# Reshaping a nanobody against a Kingella PepSY domain protein

Our target was a PepSY domain-containing protein from Kingella, and the sequence used may represent just one domain of it. The site lay around an exposed loop, where a tryptophan and a phenylalanine sat beside strands rich in charged residues.

Target sequence: MKPQLKWLAAALLLTSSLAATAEPQRIATDDEQNAIRMAKRISHGGLLVSTDKDWFNWDVNILSGCTYYRIEVSHSTGQVSSVKKDKLCGNPEALRELRAQAAEFRRTTNY

Starting nanobody: QVQLQESGGGLVQAGGSLRLSCAASGNIFRTYAMGWYRQAPGKEREFVAAISTGGLTLYADSVKGRFTISRDNAKNTVYLQMNSLKPEDTAVYYCASGNGKYWGQGTQVTVSS

The predicted pose of the binder on its target:
């Protein structure tokens, strides 16, 4: 095994990533990762727009195609407790805003 | 700038009761769960109680059965009814929004023995 090849590949990826991700990134906790996994199953993938936590739920907001999913995952059960959908296919301004928020979320988090 | 404002703190004898109020801006009140934390001198801030926008409640074990959180949607106000107070309940009580972004200035509760 040649560790130099692993380092060269990692170094190339790191230099690209460092140029794009100079700001600190937040690492998801285990229960946040579960909430995201549960939510993406409902939305059939898509772009994470935001995640938020309160005493009762993780709120996981996902843009999948032109449908904006707002999904709550209960802390107490670990299960989806609410699904709200907005179909935005006729609203290109809202879609542009949500895509911009998703891009910013990726820059400030490591998901 | 005044988005959450606590009131109702004071001095009370052990075994007594006190009701705290938290007046919130309508936008914050409608958007977020609301809750109470407390901090005693030399201790870390601890969770006391929370209420969701839909009225679900959650309590710290140390206050269950003695404290009741409620909300009045017409007044955009959350209440903490504190019964059977103990000296250990002495603290500054803070109202907070569920996203952790909005906090009141705190109200002192002192329980004398």
């Amino acid at each position: 095994m040649k560790p130099q090849l692993k380092w060269l590949a990692a170094a190339l990826l790191l230099t690209s990533s460092l140029a794009a991700t100079a700001e600190p990134q937040r690492i998801a906790t285990d229960d946040e990762q579960n909430a995201i996994r549960m939510a993406k199953r409902i939305s059939h993938g898509g772009l994470l727009v935001s995640t938020d936590k309160d005493w009762f739920n993780w709120d996981v907001n996902i843009l999948s195609g032109c449908t904006y999913y707002r999904i709550e995952v209960s802390h107490s059960t670990g299960q989806v407790s609410s699904v709200k959908k907005d179909k935005l296919c006729g609203n290109p301004e809202a879609l542009r805003e949500l895509r911009a928020q998703a891009a910013e979320f990726r820059r400030t988090t490591n998901y | 700038q005044v988005q959450l404002q606590e009131s109702g703190g004071g001095l009370v004898q052990a075994g007594g009761s006190l009701r705290l109020s938290c007046a919130a801006s309508g936008n914050i009140f409608r958007t977020y769960a609301m809750g109470w934390y407390r901090q005693a001198p030399g201790k870390e801030r601890e969770f006391v109680a929370a209420i969701s926008t839909g009225g679900l409640t959650l309590y710290a074990d140390s206050v269950k059965g003695r404290f009741t959180i409620s909300r009045d949607n017409a007044k955009n106000t959350v209440y903490l009814q504190m019964n059977s107070l103990k000296p250990e309940d002495t603290a500054v009580y803070y109202c907070a929004s569920g996203n952790g972004k909005y906090w009141g200035q705190g109200t002192q509760v002192t329980v004398s023995s």

Numbering runs sequentially along each chain, without an antibody scheme. Every structure and binding outcome here was predicted by computer, and none was measured.

At the outset, the binder's Ala33, Tyr37, Phe47 and Ala50 surrounded target Trp55, with Tyr37 adding a hydrogen bond. Target Phe56 rested against binder Ala33, Ala50, Ser52, Leu56 and Leu58. Each design was built on, and compared with, the best one so far, which we will call the template.

## 1. p.Gly35Trp + p.Thr57Tyr

With p.Gly35Trp + p.Thr57Tyr, the modelled interface deteriorated. Gly35 in CDR1 had only grazed target Trp55, as Thr57 in CDR2 had target Phe56, and the variant could not be placed reliably. A tryptophan replacing glycine may have taken space that the target's ring needed. The starting nanobody remained the template.

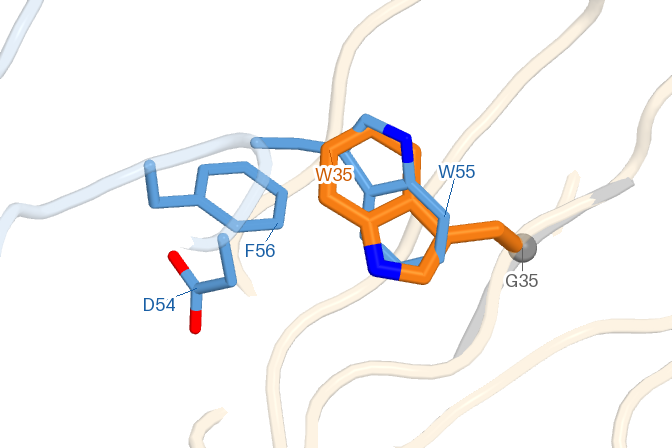
The p.Gly35Trp swap, overlaid on the earlier pose, with the old residue in gray, the new in orange, and target Asp54, Trp55 and Phe56 in blue. Each close-up shows one of several predicted models, with close polar atoms joined by dashes; the text counts only contacts that most of the models share.

## 2. p.Leu56Met + p.Gly98Leu

The pair p.Leu56Met + p.Gly98Leu was predicted to be damaging. Binder Leu56 had leaned on target Phe56, while Gly98 in CDR3 skimmed target Lys53, Asp54 and Trp55. No dependable pose emerged. Methionine is more flexible than leucine, and losing glycine restricts a loop's backbone, so either swap could have mattered. Neither was kept.

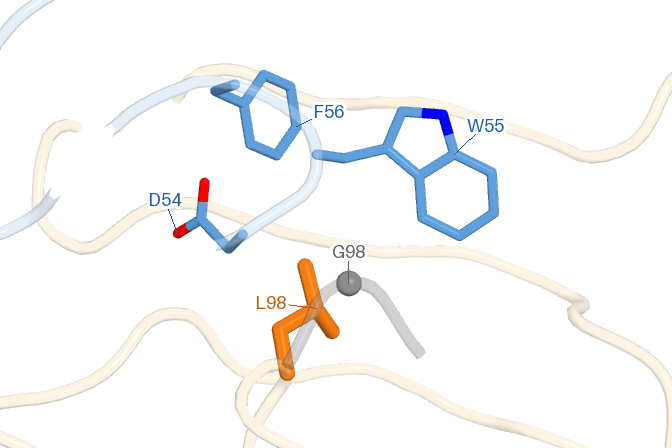
The p.Gly98Leu swap beside target Asp54, Trp55 and Phe56.

## 3. p.Ala50Pro + p.Ile51Phe

After p.Ala50Pro + p.Ile51Phe, the modelled interface deteriorated. Binder Ala50 had supported both target rings, Trp55 and Phe56, whereas Ile51 only brushed Phe56. The variant's position was uncertain. Proline lacks the backbone hydrogen used in strand pairing and may have distorted the base of CDR2. The template stood.

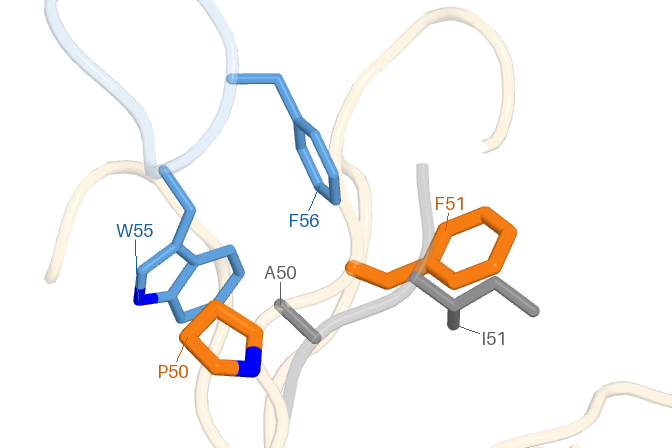
The p.Ala50Pro + p.Ile51Phe swaps on the earlier pose, with target Trp55 and Phe56.

## 4. p.Ala50Gly + p.Ser52Arg + p.Ser97Thr

The combination p.Ala50Gly + p.Ser52Arg + p.Ser97Thr was predicted to be advantageous. In CDR2, Arg52 kept serine's contact with target Phe56 and reached a salt bridge with target Glu72, while Gly50 drew back from the two rings. In CDR3, Thr97 stayed at the fringe of target Trp55, and the unchanged Asn99 gained a hydrogen bond to target Asp52.

Either new polar contact could have helped, but no single swap could be credited. All three went into the new template.

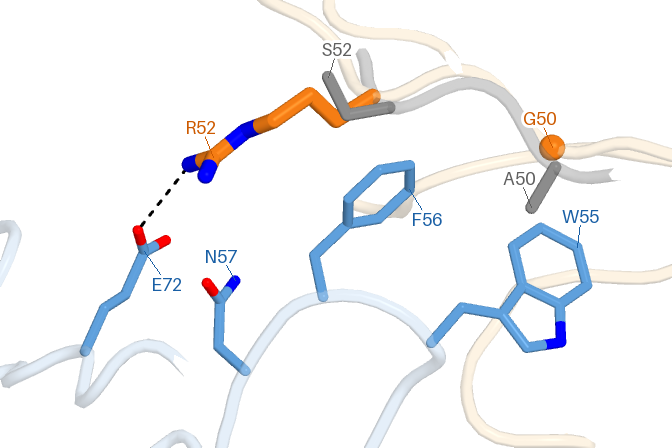
The p.Ser52Arg and p.Ala50Gly swaps, with target Trp55, Phe56, Asn57 and Glu72.

## 5. p.Arg52Tyr + p.Leu58Tyr

With p.Arg52Tyr + p.Leu58Tyr, the modelled interface deteriorated sharply. Both CDR2 residues had lain against target Phe56, and the variant found no convincing pose. Tyrosine could not reproduce the salt bridge to target Glu72, and two rigid rings may also have crowded Phe56. Design 4 remained the template.

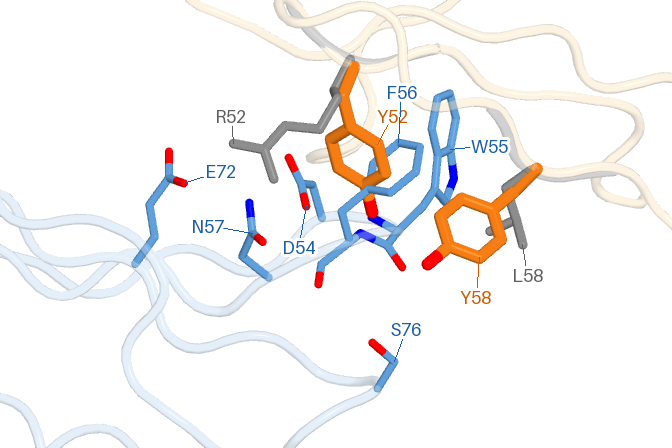
The p.Arg52Tyr + p.Leu58Tyr swaps on the earlier pose, near target Trp55, Phe56 and Glu72.

## 6. p.Gly50Ser + p.Ala96Tyr

The swaps p.Gly50Ser + p.Ala96Tyr were predicted to be highly damaging. Binder Gly50 had lightly touched target Trp55 and Phe56, and Ala96, at the base of CDR3, had brushed Trp55. The new complex was poorly defined. Tyrosine may have been too large there, or serine's hydroxyl unwelcome beside the rings. Both were dropped.

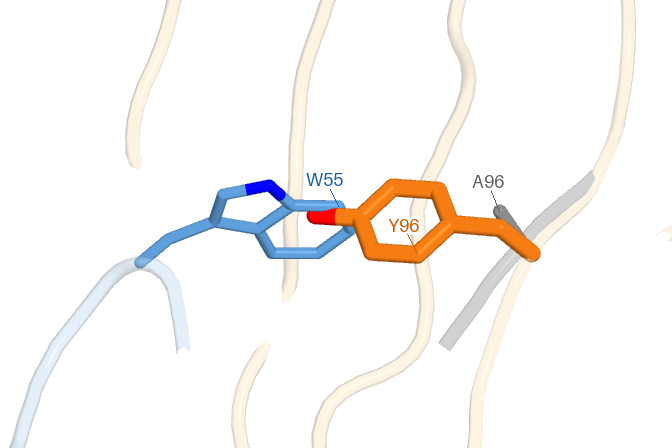
The p.Ala96Tyr swap on the earlier pose, with target Trp55.

## 7. p.Gly50Ala + p.Thr97Ser

Under p.Gly50Ala + p.Thr97Ser, which restored two starting residues, the modelled interface deteriorated. Binder Ala50 again sat against target Trp55 and Phe56, and Ser97 grazed Trp55 as threonine had. However, binder Asn99 lost its hydrogen bond to target Asp52.

Arg52 was still present, so Gly50, Thr97 or both had evidently contributed to design 4, perhaps by letting CDR3 settle against the target. The template kept them.

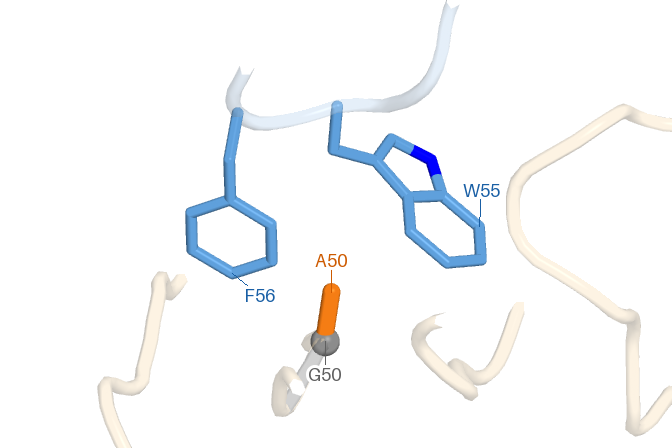
The p.Gly50Ala swap, with the old binder overlaid on the new pose, beside target Trp55 and Phe56.

## 8. p.Ile51Phe + p.Leu56Met

The pair p.Ile51Phe + p.Leu56Met was predicted to be severely damaging. Binder Ile51 had been marginal to both target rings, while Leu56 pressed directly on target Phe56. No trustworthy placement followed. Both swaps had appeared in earlier setbacks, though never alone, and preserving hydrophobic character was apparently not enough in CDR2. The template was unchanged.

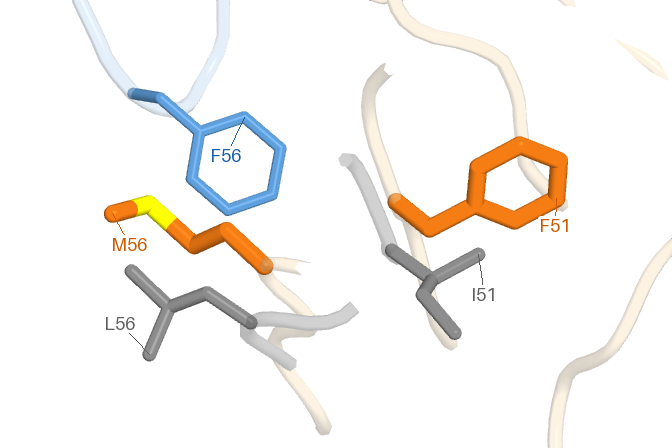
The p.Ile51Phe + p.Leu56Met swaps beside target Phe56.

## 9. p.Gly50Ala + p.Thr97Ser + p.Lys101Asn

With p.Gly50Ala + p.Thr97Ser + p.Lys101Asn, the modelled interface deteriorated. Binder Gly50 and Thr97 had been at the edge of target Trp55, and Lys101 in CDR3 had made no lasting contact. Unlike design 7, this variant lacked a reliable pose. Removing the lysine's charge did not rescue the two reversions, and design 4 stayed on.

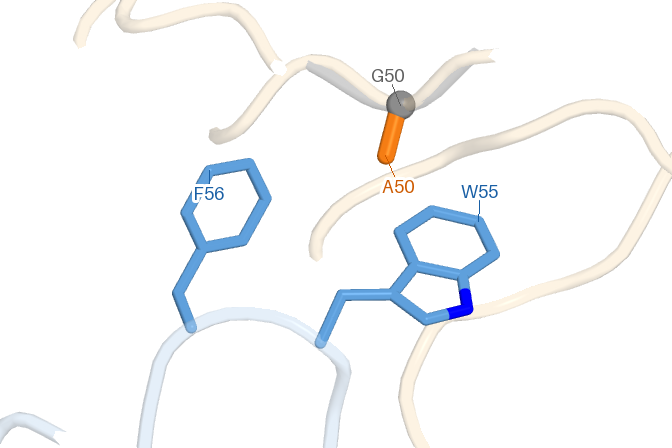
The p.Gly50Ala swap on the earlier pose, with target Trp55 and Phe56.

## 10. p.Thr57Ala + p.Thr97Ser

The swaps p.Thr57Ala + p.Thr97Ser were predicted to be damaging. Binder position 57 lost its faint touch on target Phe56, while position 97 still skimmed target Trp55. Such small contact changes explained little. Threonine's branched side chain favors extended backbones, so an effect on loop shape was possible. Both threonines stayed in the template.

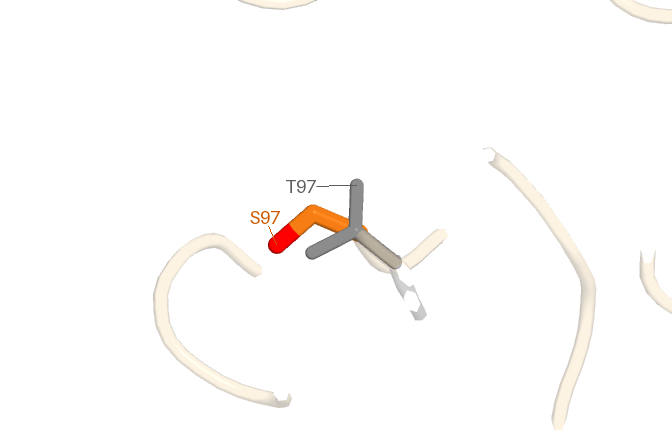
The p.Thr97Ser swap, with no target residue close enough to be drawn.

## 11. p.Arg52Tyr + p.Ala96Tyr

Following p.Arg52Tyr + p.Ala96Tyr, the modelled interface deteriorated markedly. Binder Arg52 had contacted target Phe56 and Glu72, and Ala96 had bordered target Trp55. The variant could not be positioned with confidence. As in designs 5 and 6, added aromatic bulk near the target's rings was a plausible cause. Neither tyrosine was retained.

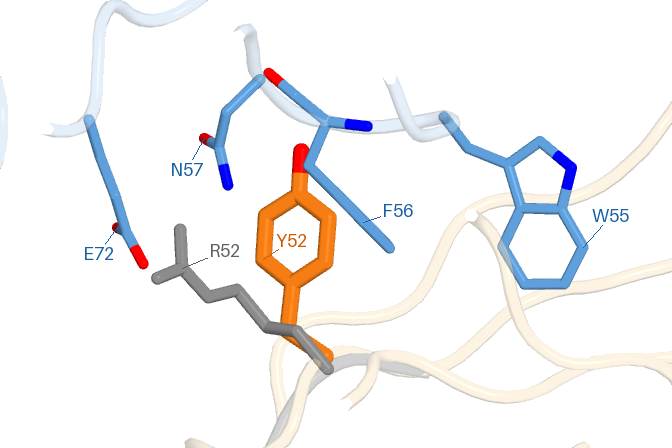
The p.Arg52Tyr swap on the earlier pose, with target Trp55, Phe56, Asn57 and Glu72.

## 12. p.Ala33Arg + p.Met34Ile

The CDR1 pair p.Ala33Arg + p.Met34Ile was predicted to be very damaging. Ala33 had fitted against target Trp55 and Phe56, with Met34 only just reaching Trp55. Afterward the pose was unresolved. A long, charged arginine probably suited that snug spot poorly, although position 34 usually faces a nanobody's core and could also have mattered. Design 4 remained the template.

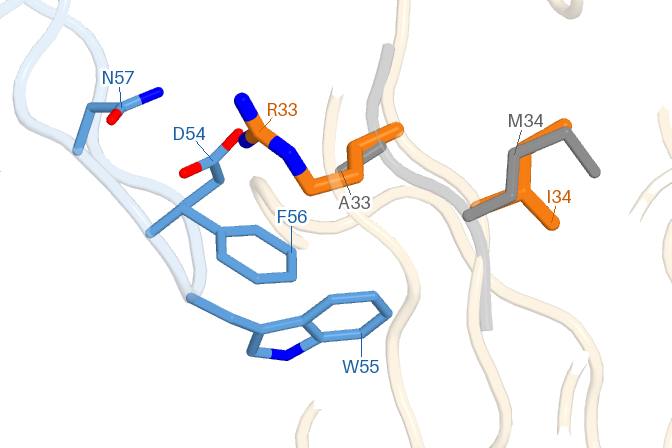
The p.Ala33Arg + p.Met34Ile swaps on the earlier pose, near target Trp55 and Phe56.

## 13. p.Ile51Glu + p.Arg52Ser

With p.Ile51Glu + p.Arg52Ser, the modelled interface improved. Binder Glu51 only grazed target Trp55 and Phe56, as isoleucine had. Ser52 still met Phe56, but the salt bridge to target Glu72 was gone.

The contacts did not explain the gain. They did show that the salt bridge was dispensable in this setting, which made its loss a less likely explanation for designs 5 and 11. This design became the template.

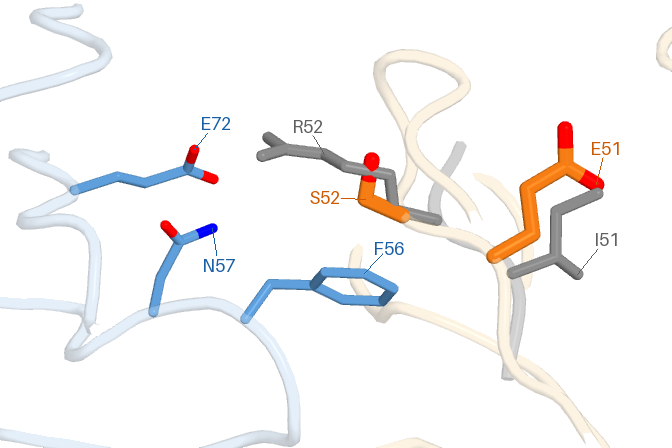
The p.Arg52Ser and p.Ile51Glu swaps, with target Phe56, Asn57 and Glu72.

## 14. p.Gly50Arg + p.Thr97Phe + p.Asn99Asp

The set p.Gly50Arg + p.Thr97Phe + p.Asn99Asp was predicted to be strongly damaging. Binder Gly50 and Thr97 had flanked target Trp55, and Asn99 had hydrogen-bonded to target Asp52. No credible pose remained. Aspartate would replace a hydrogen-bond donor with a negative charge facing another, while the larger residues may have obstructed Trp55. Design 13 stayed the template.

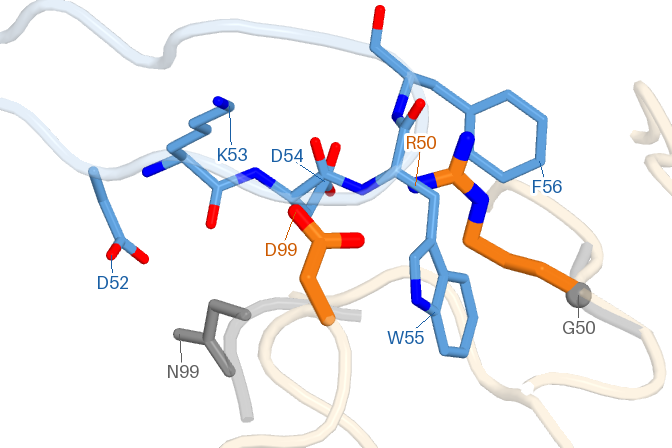
The p.Asn99Asp and p.Gly50Arg swaps on the earlier pose, near target Asp52, Trp55 and Phe56.

## 15. p.Ala33Ser + p.Leu56Arg + p.Thr57Gln

After p.Ala33Ser + p.Leu56Arg + p.Thr57Gln, the modelled interface deteriorated steeply. Binder Ala33 and Leu56 had given the target's rings nonpolar support, with Thr57 at the margin of target Phe56. The variant's placement was unreliable. Making that lining more polar may have left the rings less reason to leave water. None of the swaps was carried forward.

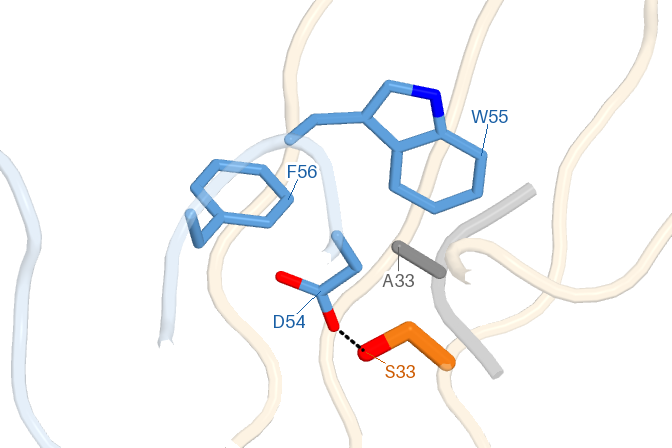
The p.Ala33Ser swap beside target Asp54, Trp55 and Phe56.

## 16. p.Thr57Ala + p.Leu58Phe + p.Asn99Asp

The trio p.Thr57Ala + p.Leu58Phe + p.Asn99Asp was predicted to be highly damaging. Binder Leu58 had nestled against target Phe56, Thr57 had brushed it, and Asn99 had engaged target Asp52. The prediction gave no clear arrangement. Charge repulsion at position 99 and an oversized ring at 58 were both possible causes. The template held.

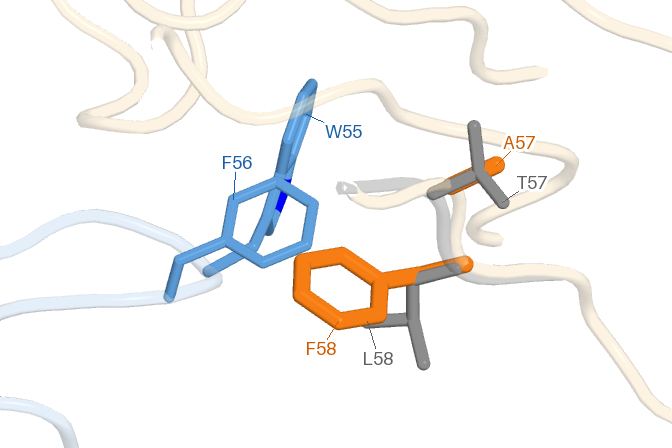
The p.Leu58Phe and p.Thr57Ala swaps on the earlier pose, with target Trp55 and Phe56.

## 17. p.Ser52Val + p.Gly98Asp + p.Asn99Thr

With p.Ser52Val + p.Gly98Asp + p.Asn99Thr, the modelled interface deteriorated substantially. Binder Ser52 had contacted target Phe56, while Gly98 and Asn99 ran alongside the target from Asp52 to Trp55. No pose could be trusted. The new aspartate may have been repelled by target Asp52 or Asp54, and threonine may have lacked asparagine's reach. All three were discarded.

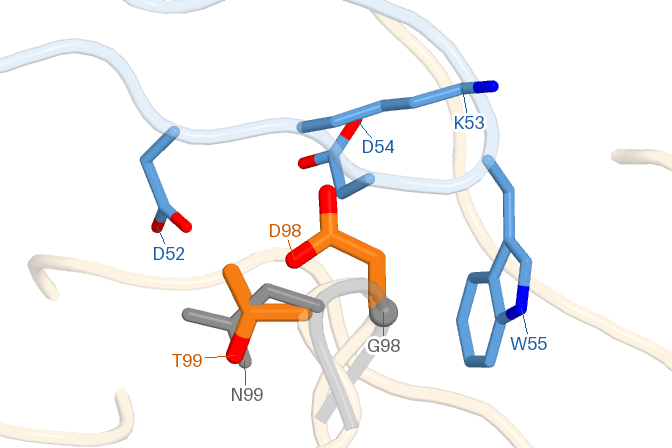
The p.Gly98Asp and p.Asn99Thr swaps on the earlier pose, with target Asp52, Lys53, Asp54 and Trp55.

## 18. p.Glu51Ile + p.Leu56Phe + p.Gly98Arg

The combination p.Glu51Ile + p.Leu56Phe + p.Gly98Arg was predicted to be severely damaging. Binder Glu51 and Gly98 had made only glancing contacts, whereas Leu56 had supported target Phe56. The variant had no well-defined pose. Hydrophobic, acidic and basic replacements for Gly98 had now all accompanied setbacks, hinting at a need for space or flexibility, though none was tested alone. Design 13 remained the template.

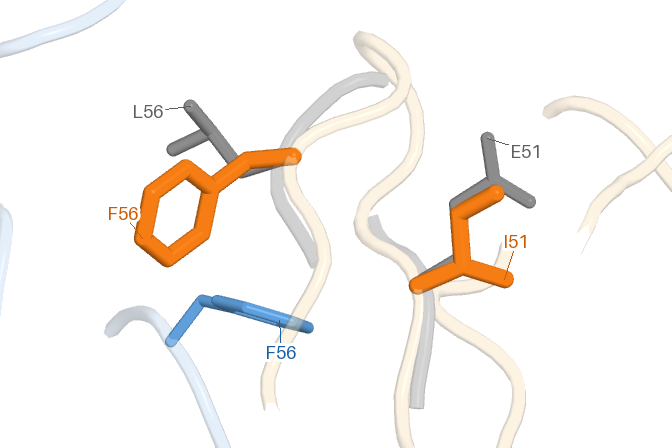
The p.Leu56Phe and p.Glu51Ile swaps on the earlier pose, with target Phe56.

## 19. p.Arg30Tyr + p.Thr31Trp

With p.Arg30Tyr + p.Thr31Trp, the modelled interface improved greatly. Neither CDR1 position had previously held a steady contact. Now Tyr30 lay against target Lys84 and hydrogen-bonded to the backbone of Lys85. Trp31 spread across target Tyr68, Arg70, Lys84, Lys85 and Asp86, and its backbone formed a hydrogen bond with Arg70.

Nearby, binder Tyr32 came to rest on target Arg70 and binder Thr53 gained a hydrogen bond to target Glu72, while Ala33 let go of Phe56. Aromatic rings pair well with the long stems and positive tips of lysine and arginine, so the swaps probably secured a second patch on the strands. Removing Arg30 may also have eased repulsion. Both swaps were kept, with their separate shares unknown.

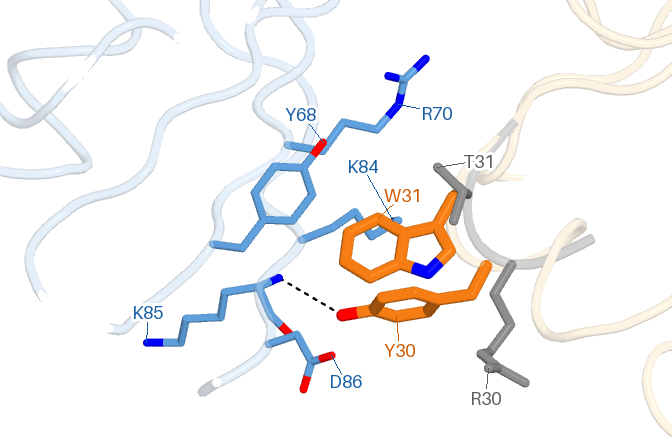
The p.Thr31Trp and p.Arg30Tyr swaps, with the old binder overlaid on the new pose, beside target Tyr68, Arg70, Lys84, Lys85 and Asp86.

## The final nanobody

Design 19 was the best overall, carrying p.Arg30Tyr + p.Thr31Trp + p.Ala50Gly + p.Ile51Glu + p.Ser97Thr relative to the start. Its modelled interface was far better than the original, although the prediction was only moderately confident.

Final sequence: QVQLQESGGGLVQAGGSLRLSCAASGNIFYWYAMGWYRQAPGKEREFVAGESTGGLTLYADSVKGRFTISRDNAKNTVYLQMNSLKPEDTAVYYCATGNGKYWGQGTQVTVSS

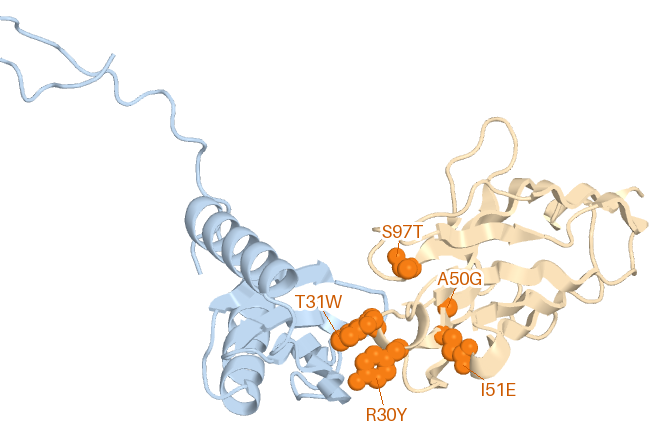
The whole final complex, with the target in pale blue, the binder in pale orange, and side chains that differ from the start as orange spheres.

## What this target wants from a binder

The predictions favored a close-fitting, largely nonpolar cradle for the target's loop. Binder Ala33 and framework Tyr37 and Phe47 held target Trp55, with Tyr37 supplying a hydrogen bond. A small serine at binder position 52 and leucines at 56 and 58 held target Phe56. Around them, the preferred designs kept glycine at 35, 50 and 98, alanine at 96, and threonine at 57 and 97. Glu51 was retained without a clear role.

Beyond that cradle, the predictions favored aromatics at binder positions 30 to 32, lying over the target strands around Arg70 and Lys84. They also favored neutral hydrogen-bond donors facing the target's acids: binder Thr53 for Glu72, and binder Asn99 for Asp52.

The changes to avoid were added bulk or polarity in the cradle's lining and negative charge at binder positions 98 and 99. Because swaps always came in groups, these lessons applied more firmly to regions than to single residues. Large rings were predicted to help where they reached unused target surface, while designs that placed them around Trp55 and Phe56 consistently fared worse.